Biochemist: The target is D-aminoacyl-tRNA deacylase: MKIVLQRSQHASVSVDGKIVGQIERGLVALIGIGHEDTEATASALADKTAGLRIFSDDNGKMERNVIDAGGDVLAISQFTLLADCRKGRRPAFTDAAPPDRANELYEHYVSELRKTGLSVPCGIFAADMAVSLTNDGPVTIILEL

The starting binder is: GRRSVDLSTILPADALRQLEEAIERYADPDDPDQEFEATFEDDDGIRVTIIVGRPGRTREITFRVAR

Folding the sequences together gives this model.
């Protein structure tokens, strides 16, 4: 399972020109699901996402997670579209899971994030979506398990 | 579980130090889109890659997710 996190000041996802999810400060999570992934994989990466200390404290050091920073997570399935927005990057996904399984584990990842108390706006499954964000830093994190 | 404690240890000091050194040594003032990366494996076996650009810059990103 591969998660691409982008630290964001403002982000949105639109379907047919209408915003269906948005955050201010937080993380945009792009979620790619492989054939070998399980609910345990999704839970481990959700816990890691919520616990990542990539937000600045009062001393300017990355000591705060997204919860401590008062941020949200915008969760978007399908990693392959991230490669198109970042020239020169080559994220490695070996095998994508079938859509029904991918959606099931994506929903599990989102559910585990929400259990931490985070607000997790989502896109619409199986829709053509437009994603817009301001990467703050810029800082991008890739998690692979 | 505990809120702030259960989600610990994410950027080791060595990875952050390596990125800071790379920026200082190799930053090109004529390349505002230059990026630097570090990769490590955490205690749970999760491979973590950190990618940072030039400090104090934001980046606007727009892309599509197809069906």
């Amino acid at each position: 399972m591969k998660i691409v996190l982008q630290r964001s000041q403002h982000a949105s996802v639109s379907v047919d020109g209408k915003i269906v999810g948005q955050i201010e400060r937080g993380l945009v999570a792009l979620i790619g699901i492989g054939h070998e992934d399980t609910e345990a994989t999704a839970s481990a990466l959700a816990d890691k996402t919520a616990g990542l200390r990539i937000f600045s404290d009062d001393n300017g050091k990355m000591e705060r997670n997204v919860i401590d920073a008062g941020g949200d997570v915008l969760a978007i399935s399908q990693f392959t579209l991230l490669a198109d927005c970042r020239k020169g990057r080559r994220p490695a996904f070996t095998d994508a899971a079938p859509p029904d399984r991918a959606n099931e584990l994506y929903e599990h990842y989102v559910s585990e994030l929400r259990k931490t108390g985070l607000s997790v706006p989502c896109g619409i499954f199986a829709a053509d979506m437009a994603v817009s964000l301001t990467n703050d830093g810029p800082v991008t994190i890739i998690l692979e398990l | 579980g505990r809120r702030s404690v259960d989600l610990s240890t994410i950027l080791p000091a060595d990875a952050l130090r390596q990125l800071e050194e790379a920026i200082e040594r190799y930053a090109d003032p004529d390349d505002p889109d230059q990026e630097f990366e570090a990769t490590f494996e955490d205690d749970d076996g999760i491979r973590v890659t950190i990618i940072v650009g030039r400090p104090g810059r934001t980046r606007e990103i727009t892309f599509r997710v197809a069906r």

Structural biologist: All structures and binding effects here are computed predictions, not experimental findings.

Biochemist: Binder Arg47 makes a salt bridge and backbone hydrogen bond with target Glu144, while binder Arg67 contacts target Ala127 and Asp128. True or false: R47Y/R67E strengthens binding.

Structural biologist: False; predicted binding gets far weaker, so the starting design remains the current lead. No reliable bound arrangement emerges. Removing positive charges near acidic target residues may hurt, but neither mutation is tested alone.

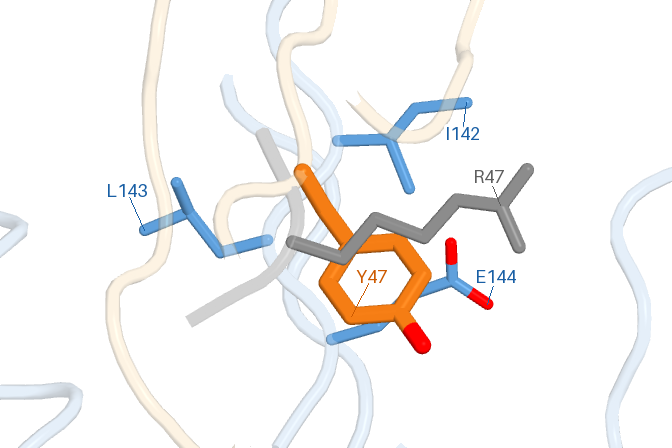
R47Y overlaid on the earlier pose near target Glu144, with the old side chain gray, the new one orange and target residues blue. Each close-up shows one of several predicted models, with close polar atoms joined by dashes; the discussion ignores those that don't recur across predictions.

Biochemist: Binder Ile10 rests against target Leu52, and binder Thr62 grazes target Val131 and Ser132. What is the expected outcome of I10L/T62Q?

Structural biologist: Probably unchanged binding, so the lead stays. Binder Gln62 and Val52 gain contact with target Ser132 and Val139, respectively, while binder Leu10 disengages and Arg47 loses its salt bridge. These changes may cancel.

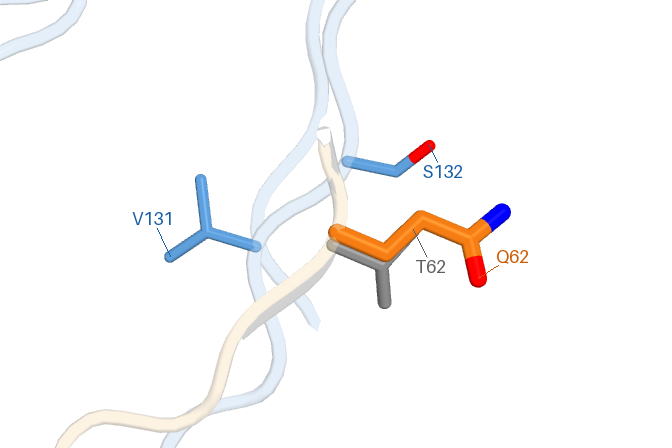
T62Q beside target Val131 and Ser132.

Biochemist: Binder Thr58 touches target Thr134, and binder Ile61 meets target Leu133 through both backbone and side chain. If I introduce T58S/I61V, what happens?

Structural biologist: Predicted binding increases, making this candidate the current lead. In the binder's loop, Ser58 hydrogen-bonds to the backbone of target Gly137, while Val61, on the binder's fourth strand, keeps both interactions. Smaller side chains may fit better, though either mutation could be responsible.

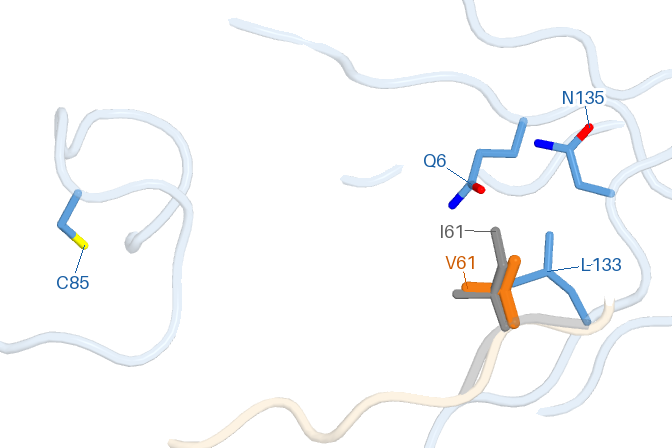
I61V near target Gln6, Leu133 and Asn135.

Biochemist: Binder Pro55, in that loop, only brushes target Gly137. True or false: P55M strengthens binding.

Structural biologist: False; modelled binding gets weaker, so proline stays. Methionine lies against target Gly137, but binder Ser58 switches its hydrogen bond from there to target Gln9. Proline's rigidity may help shape the loop.

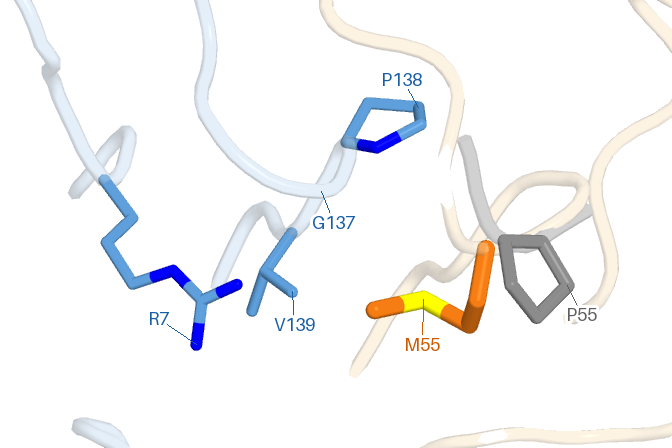
P55M near target Gly137, Pro138 and Val139.

Biochemist: Binder Ala66, just past the fourth strand, lightly touches target Phe79, Ala127 and Asp128. What should I expect from A66P?

Structural biologist: Probably greatly diminished binding, and the lead stands. The binder cannot be placed with confidence. Proline restricts the backbone and lacks an amide hydrogen, which could disturb the neighboring strand pairing.

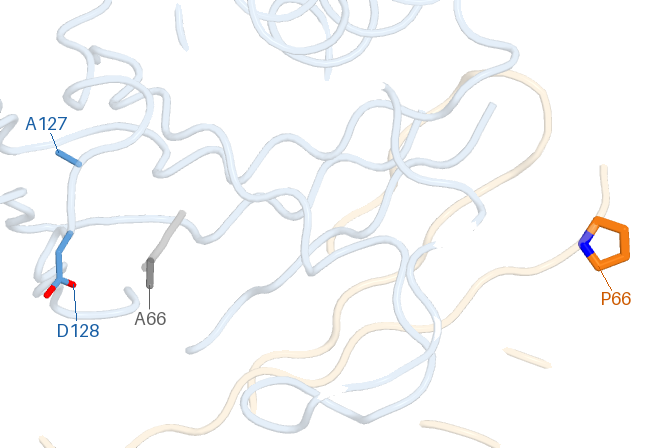
A66P overlaid on the earlier pose beside target Ala127 and Asp128.

Biochemist: Suppose I combine P55M/T62E, at binder positions that skim target Gly137 and the Val131–Ser132 stretch, respectively. What happens?

Structural biologist: Predicted binding decreases, so neither is kept. Binder Glu62 settles against target Ser132, methionine hardly reaches target Gly137, and binder Leu16 loses contact with target Met62. P55M is unfavorable alone and may explain the decline.

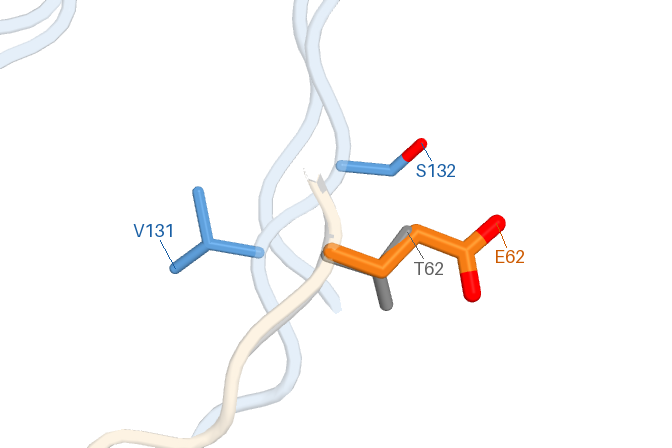
T62E beside target Val131 and Ser132.

Biochemist: Binder Thr62 and Ala66 have only glancing contacts, around target Ser132 and Ala127. True or false: T62E/A66P strengthens binding.

Structural biologist: False; computed binding gets far weaker, and the lead holds. There is no dependable pose, just as with A66P alone, so proline is the likely cause.

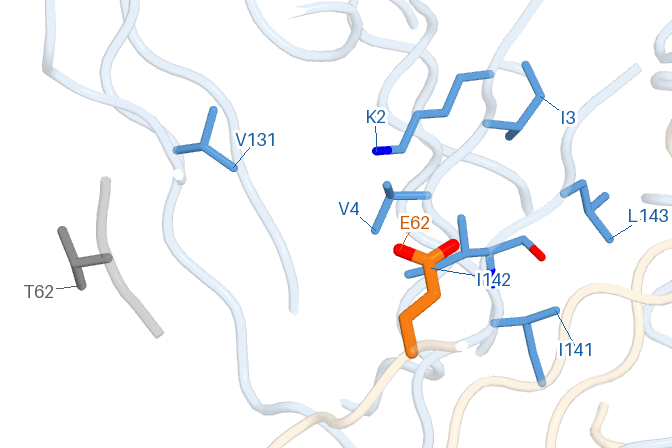
T62E overlaid on the earlier pose, with target Val4, Val131 and Ile142 among the residues drawn.

Biochemist: Binder Ile46, on the third strand, nestles among target Leu45, Lys48, Leu143 and Leu145. Binder Arg54 grazes target Gly137 and Pro138. What is expected of I46H/R54H?

Structural biologist: Probably much weaker binding, so both are dropped. No convincing complex emerges. Polar histidine plausibly suits that leucine-rich patch poorly, although the loop mutation may contribute.

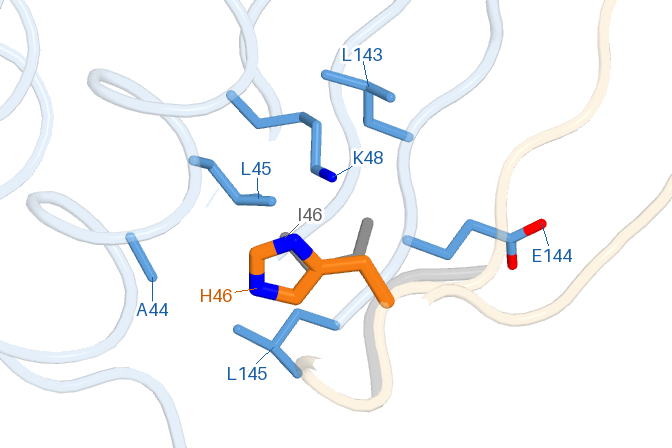
I46H among target Leu45, Lys48, Leu143 and Leu145.

Biochemist: Leu16, in the binder's first helix, contacts target Ile54 and Met62, and binder Val52 contacts target Val139. What happens with L16Y/V52W?

Structural biologist: Predicted binding falls sharply, leaving the lead in place. The candidate's placement is uncertain, but bulky aromatic rings may overcrowd sites that accommodate smaller aliphatic side chains.

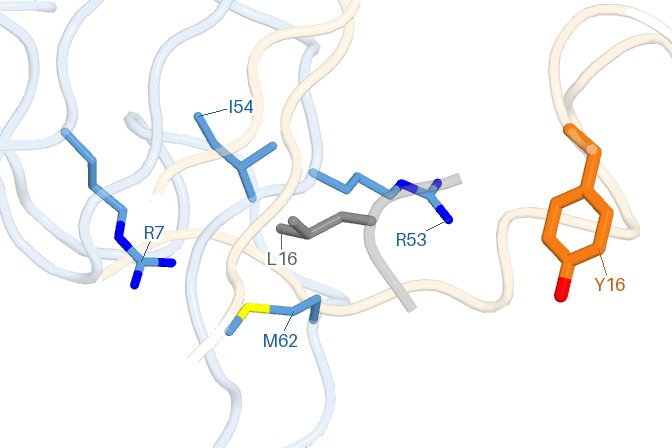
L16Y overlaid on the earlier pose near target Ile54 and Met62.

Biochemist: Binder Val61 pairs with target Leu133, and the binder's terminal Arg67 now touches target Ala126. True or false: V61I/R67K strengthens binding.

Structural biologist: False; predicted binding gets weaker, so neither carries forward. Both positions keep their contacts, and residue 67 adds a backbone hydrogen bond to target Asp128. However, binder Ser58 loses its bond to target Gly137, perhaps because the larger isoleucine nudges the loop.

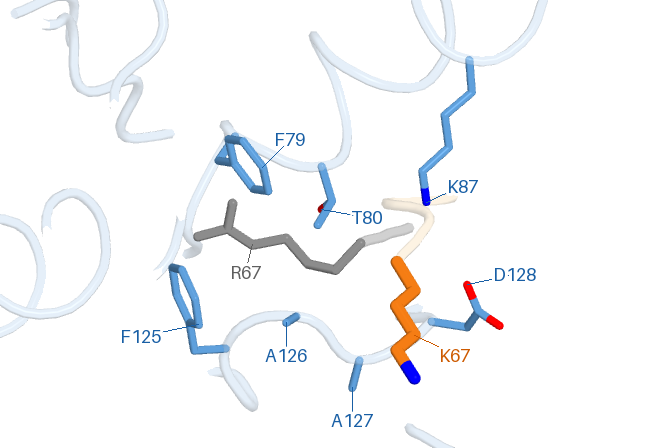
R67K near target Ala126, Ala127 and Asp128.

Biochemist: Binder Ala27 sits in a loop without steady target contact, and Thr62 still skims target Val131 and Ser132. What is the expected outcome of A27G/T62E?

Structural biologist: Probably improved binding, and this becomes the current lead. Binder Glu62 lies against target Ser132, and binder Gly56 gains a backbone hydrogen bond with target Gly137. The new glycine makes no lasting contact but might let the fold adjust. Neither mutation is isolated, though T62E's earlier setbacks now look attributable to its partners.

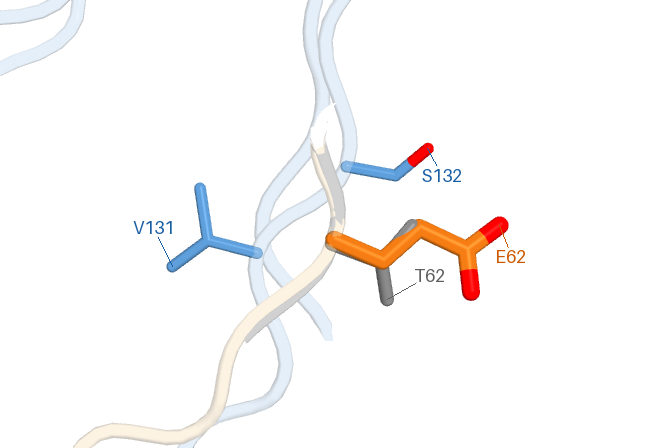
T62E next to target Val131 and Ser132.

Biochemist: Binder Val61 and Glu62 lie against target Leu133 and Ser132. If I introduce V61I/E62V, what happens?

Structural biologist: Modelled binding decreases, and the lead stays. Those contacts persist, and binder Ile51 and Phe63 even gain packing against target Thr140 and Leu133, respectively. The contacts don't explain this loss.

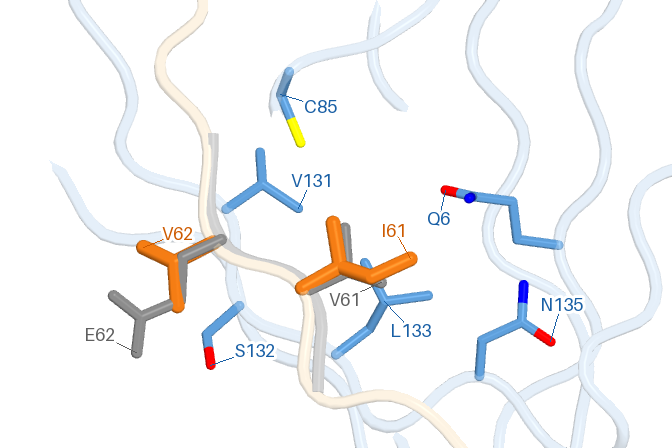
V61I/E62V near target Val131, Ser132 and Leu133.

Biochemist: Binder Ile51 pairs backbones with target Thr140 and touches target Ile142, while binder Ser58 bonds to target Gly137. True or false: I51T/S58Y strengthens binding.

Structural biologist: False; predicted binding gets far weaker, so both are discarded. Threonine keeps the backbone bond but loses the hydrophobic contact. Tyrosine gives up serine's bond and scarcely reaches target Asn135, and binder Arg59 slips off target Pro138. Both strand and loop probably suffer.

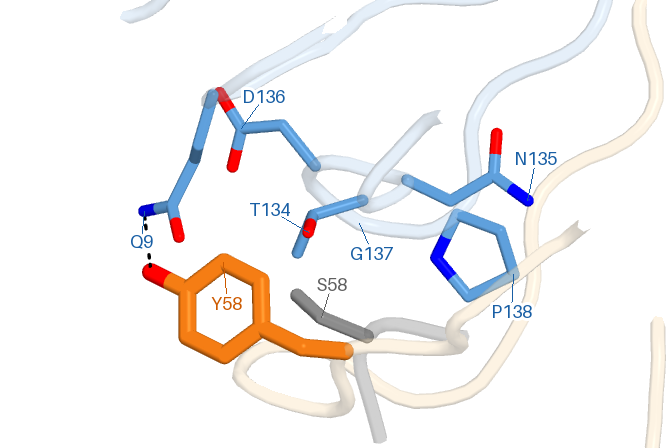
S58Y near target Gln9, Asn135 and Gly137.

Biochemist: Binder Ala13, in the first helix, brushes target Met62, and binder Val61 sits against target Leu133. What should I expect from A13L/V61F?

Structural biologist: Probably diminished binding, with no change of lead. The new leucine finds no steady partner. Phenylalanine keeps valine's contacts and also reaches target Asn135, but binder Ser58 trades target Gly137 for Gln9. The extra bulk may displace the loop.

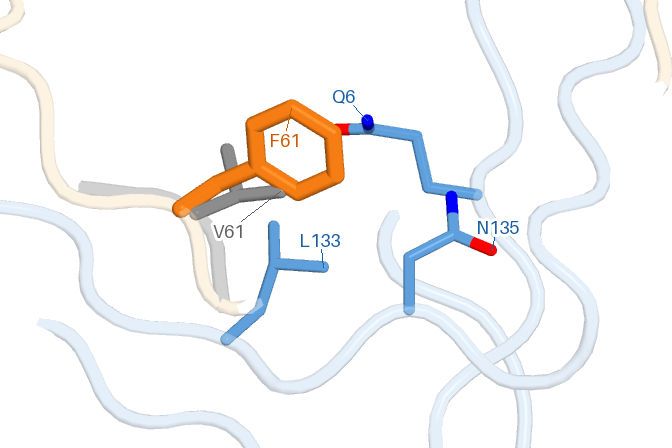
V61F near target Gln6, Leu133 and Asn135.

Biochemist: Binder Pro55 still just grazes target Gly137. What happens if I put P55M into this lead?

Structural biologist: Predicted binding decreases, so proline is retained. Methionine contacts target Gly137 and Val139, yet binder Ser58 again swaps target Gly137 for Gln9. Loop shape may matter more than added packing.

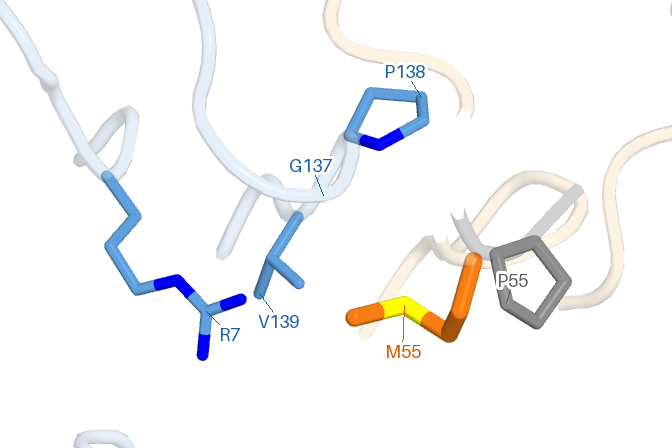
P55M beside target Arg7, Gly137 and Val139.

Biochemist: Binder Leu11 has no steady target contact, while binder Glu60 touches and hydrogen-bonds to target Thr134. True or false: L11V/E60D strengthens binding.

Structural biologist: False; computed binding is essentially unchanged, and the lead stays. Valine is likewise unengaged. The shorter aspartate loses the packing but keeps the hydrogen bond, which may be the more useful interaction.

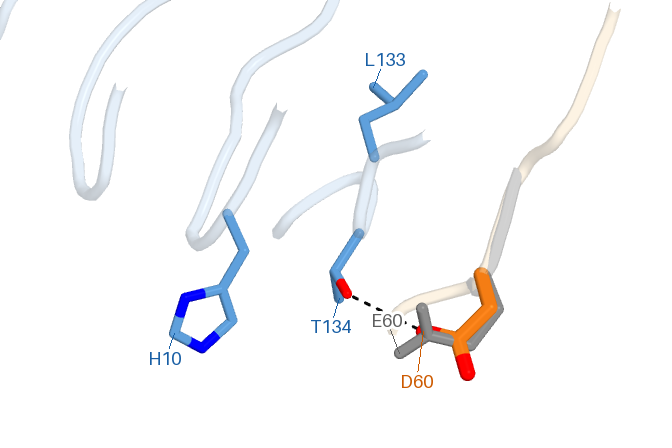
E60D near target Leu133 and Thr134.

Biochemist: Binder Ile10 now lacks a steady partner, and Val61 still pairs with target Leu133. What is expected of I10W/V61L?

Structural biologist: Probably greatly diminished binding, so neither is adopted. Tryptophan reaches target Arg53, leucine preserves valine's contacts, and binder Phe63 gains target Leu133. But binder Gly56 and Ser58 both lose their bonds to target Gly137, the serine turning to target Gln9. Loop disruption may outweigh the gains.

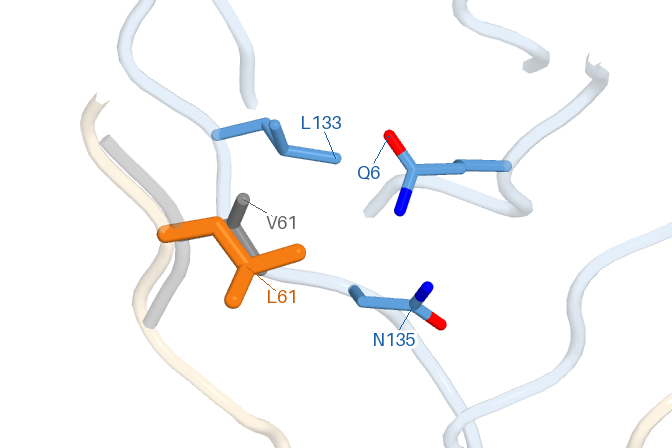
V61L near target Gln6, Leu133 and Asn135.

Biochemist: Binder Leu11, in the loop before the first helix, still has no lasting target contact. If I introduce L11D, what happens?

Structural biologist: Predicted binding increases greatly, and this candidate becomes the current lead. Aspartate forms a salt bridge with target Arg53, while binder Pro12 and Ala13 settle against target Leu52 and Arg53, respectively. The charge pair probably anchors the start of the helix, as neither leucine nor valine could.

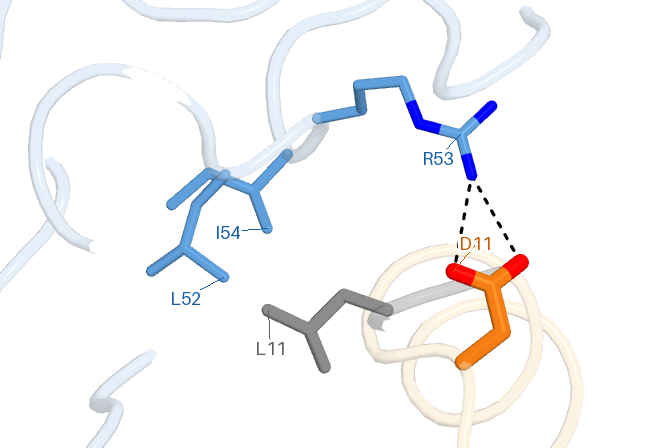
L11D beside target Leu52, Arg53 and Ile54.

Biochemist: Binder Gly45 skims target Glu144 and Leu145, and binder Ile46 occupies the patch of target Leu45, Lys48, Leu143 and Leu145. True or false: G45S/I46Y strengthens binding.

Structural biologist: False; modelled binding gets far weaker, and the lead stands. No trustworthy pose emerges. Tyrosine, like histidine, may fit that patch poorly, though losing glycine's flexibility could also matter.

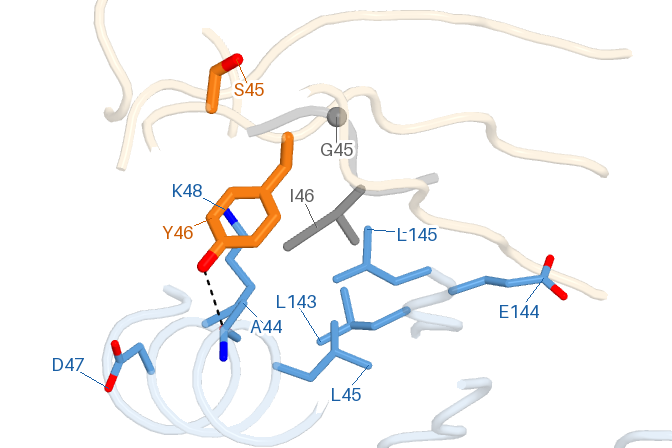
G45S/I46Y overlaid on the earlier pose near target Leu45, Lys48, Leu143 and Leu145.

Biochemist: Which design comes out best overall?

Structural biologist: The one carrying L11D/A27G/T58S/I61V/T62E, predicted to bind far better than the start, with a confidently modelled interface: GRRSVDLSTIDPADALRQLEEAIERYGDPDDPDQEFEATFEDDDGIRVTIIVGRPGRSREVEFRVAR

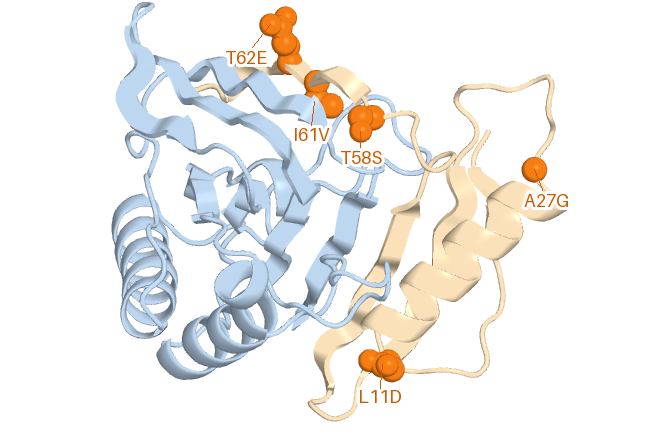
The final complex, with the target pale blue, the binder pale orange and side chains that differ from the start as orange spheres.

Biochemist: So what does this target want from a binder?

Structural biologist: The predictions favor backbone pairing, with the binder's third strand along target Thr140 to Glu144 and its fourth along target Met129 to Asn135. Hydrophobic binder side chains support it: Ile46 in the leucine-rich patch, Val48 on target Leu143, Ile50 on target Ile141, Phe63 on target Leu30 and Val131, and Val65 on target Met129. From the helix, binder Leu16 covers target Ile54, Met62 and Val139.

They also favor acidic binder residues facing positive charges: Asp42 at target Lys48, and Asp11 at target Arg53, the clearest single gain. Elsewhere on the binder, they prefer Pro55, a small residue at 58, a hydrogen-bonding side chain at 60, valine at 61 and glutamate at 62, though all but the proline are judged from paired mutations.

They disfavor methionine at binder position 55 and proline at 66 and, less certainly, rings at 16, 46, 52 or 58 and anything larger than valine at 61. Extra packing appears to be a poor trade when it disturbs the binder's loop against target Gly137.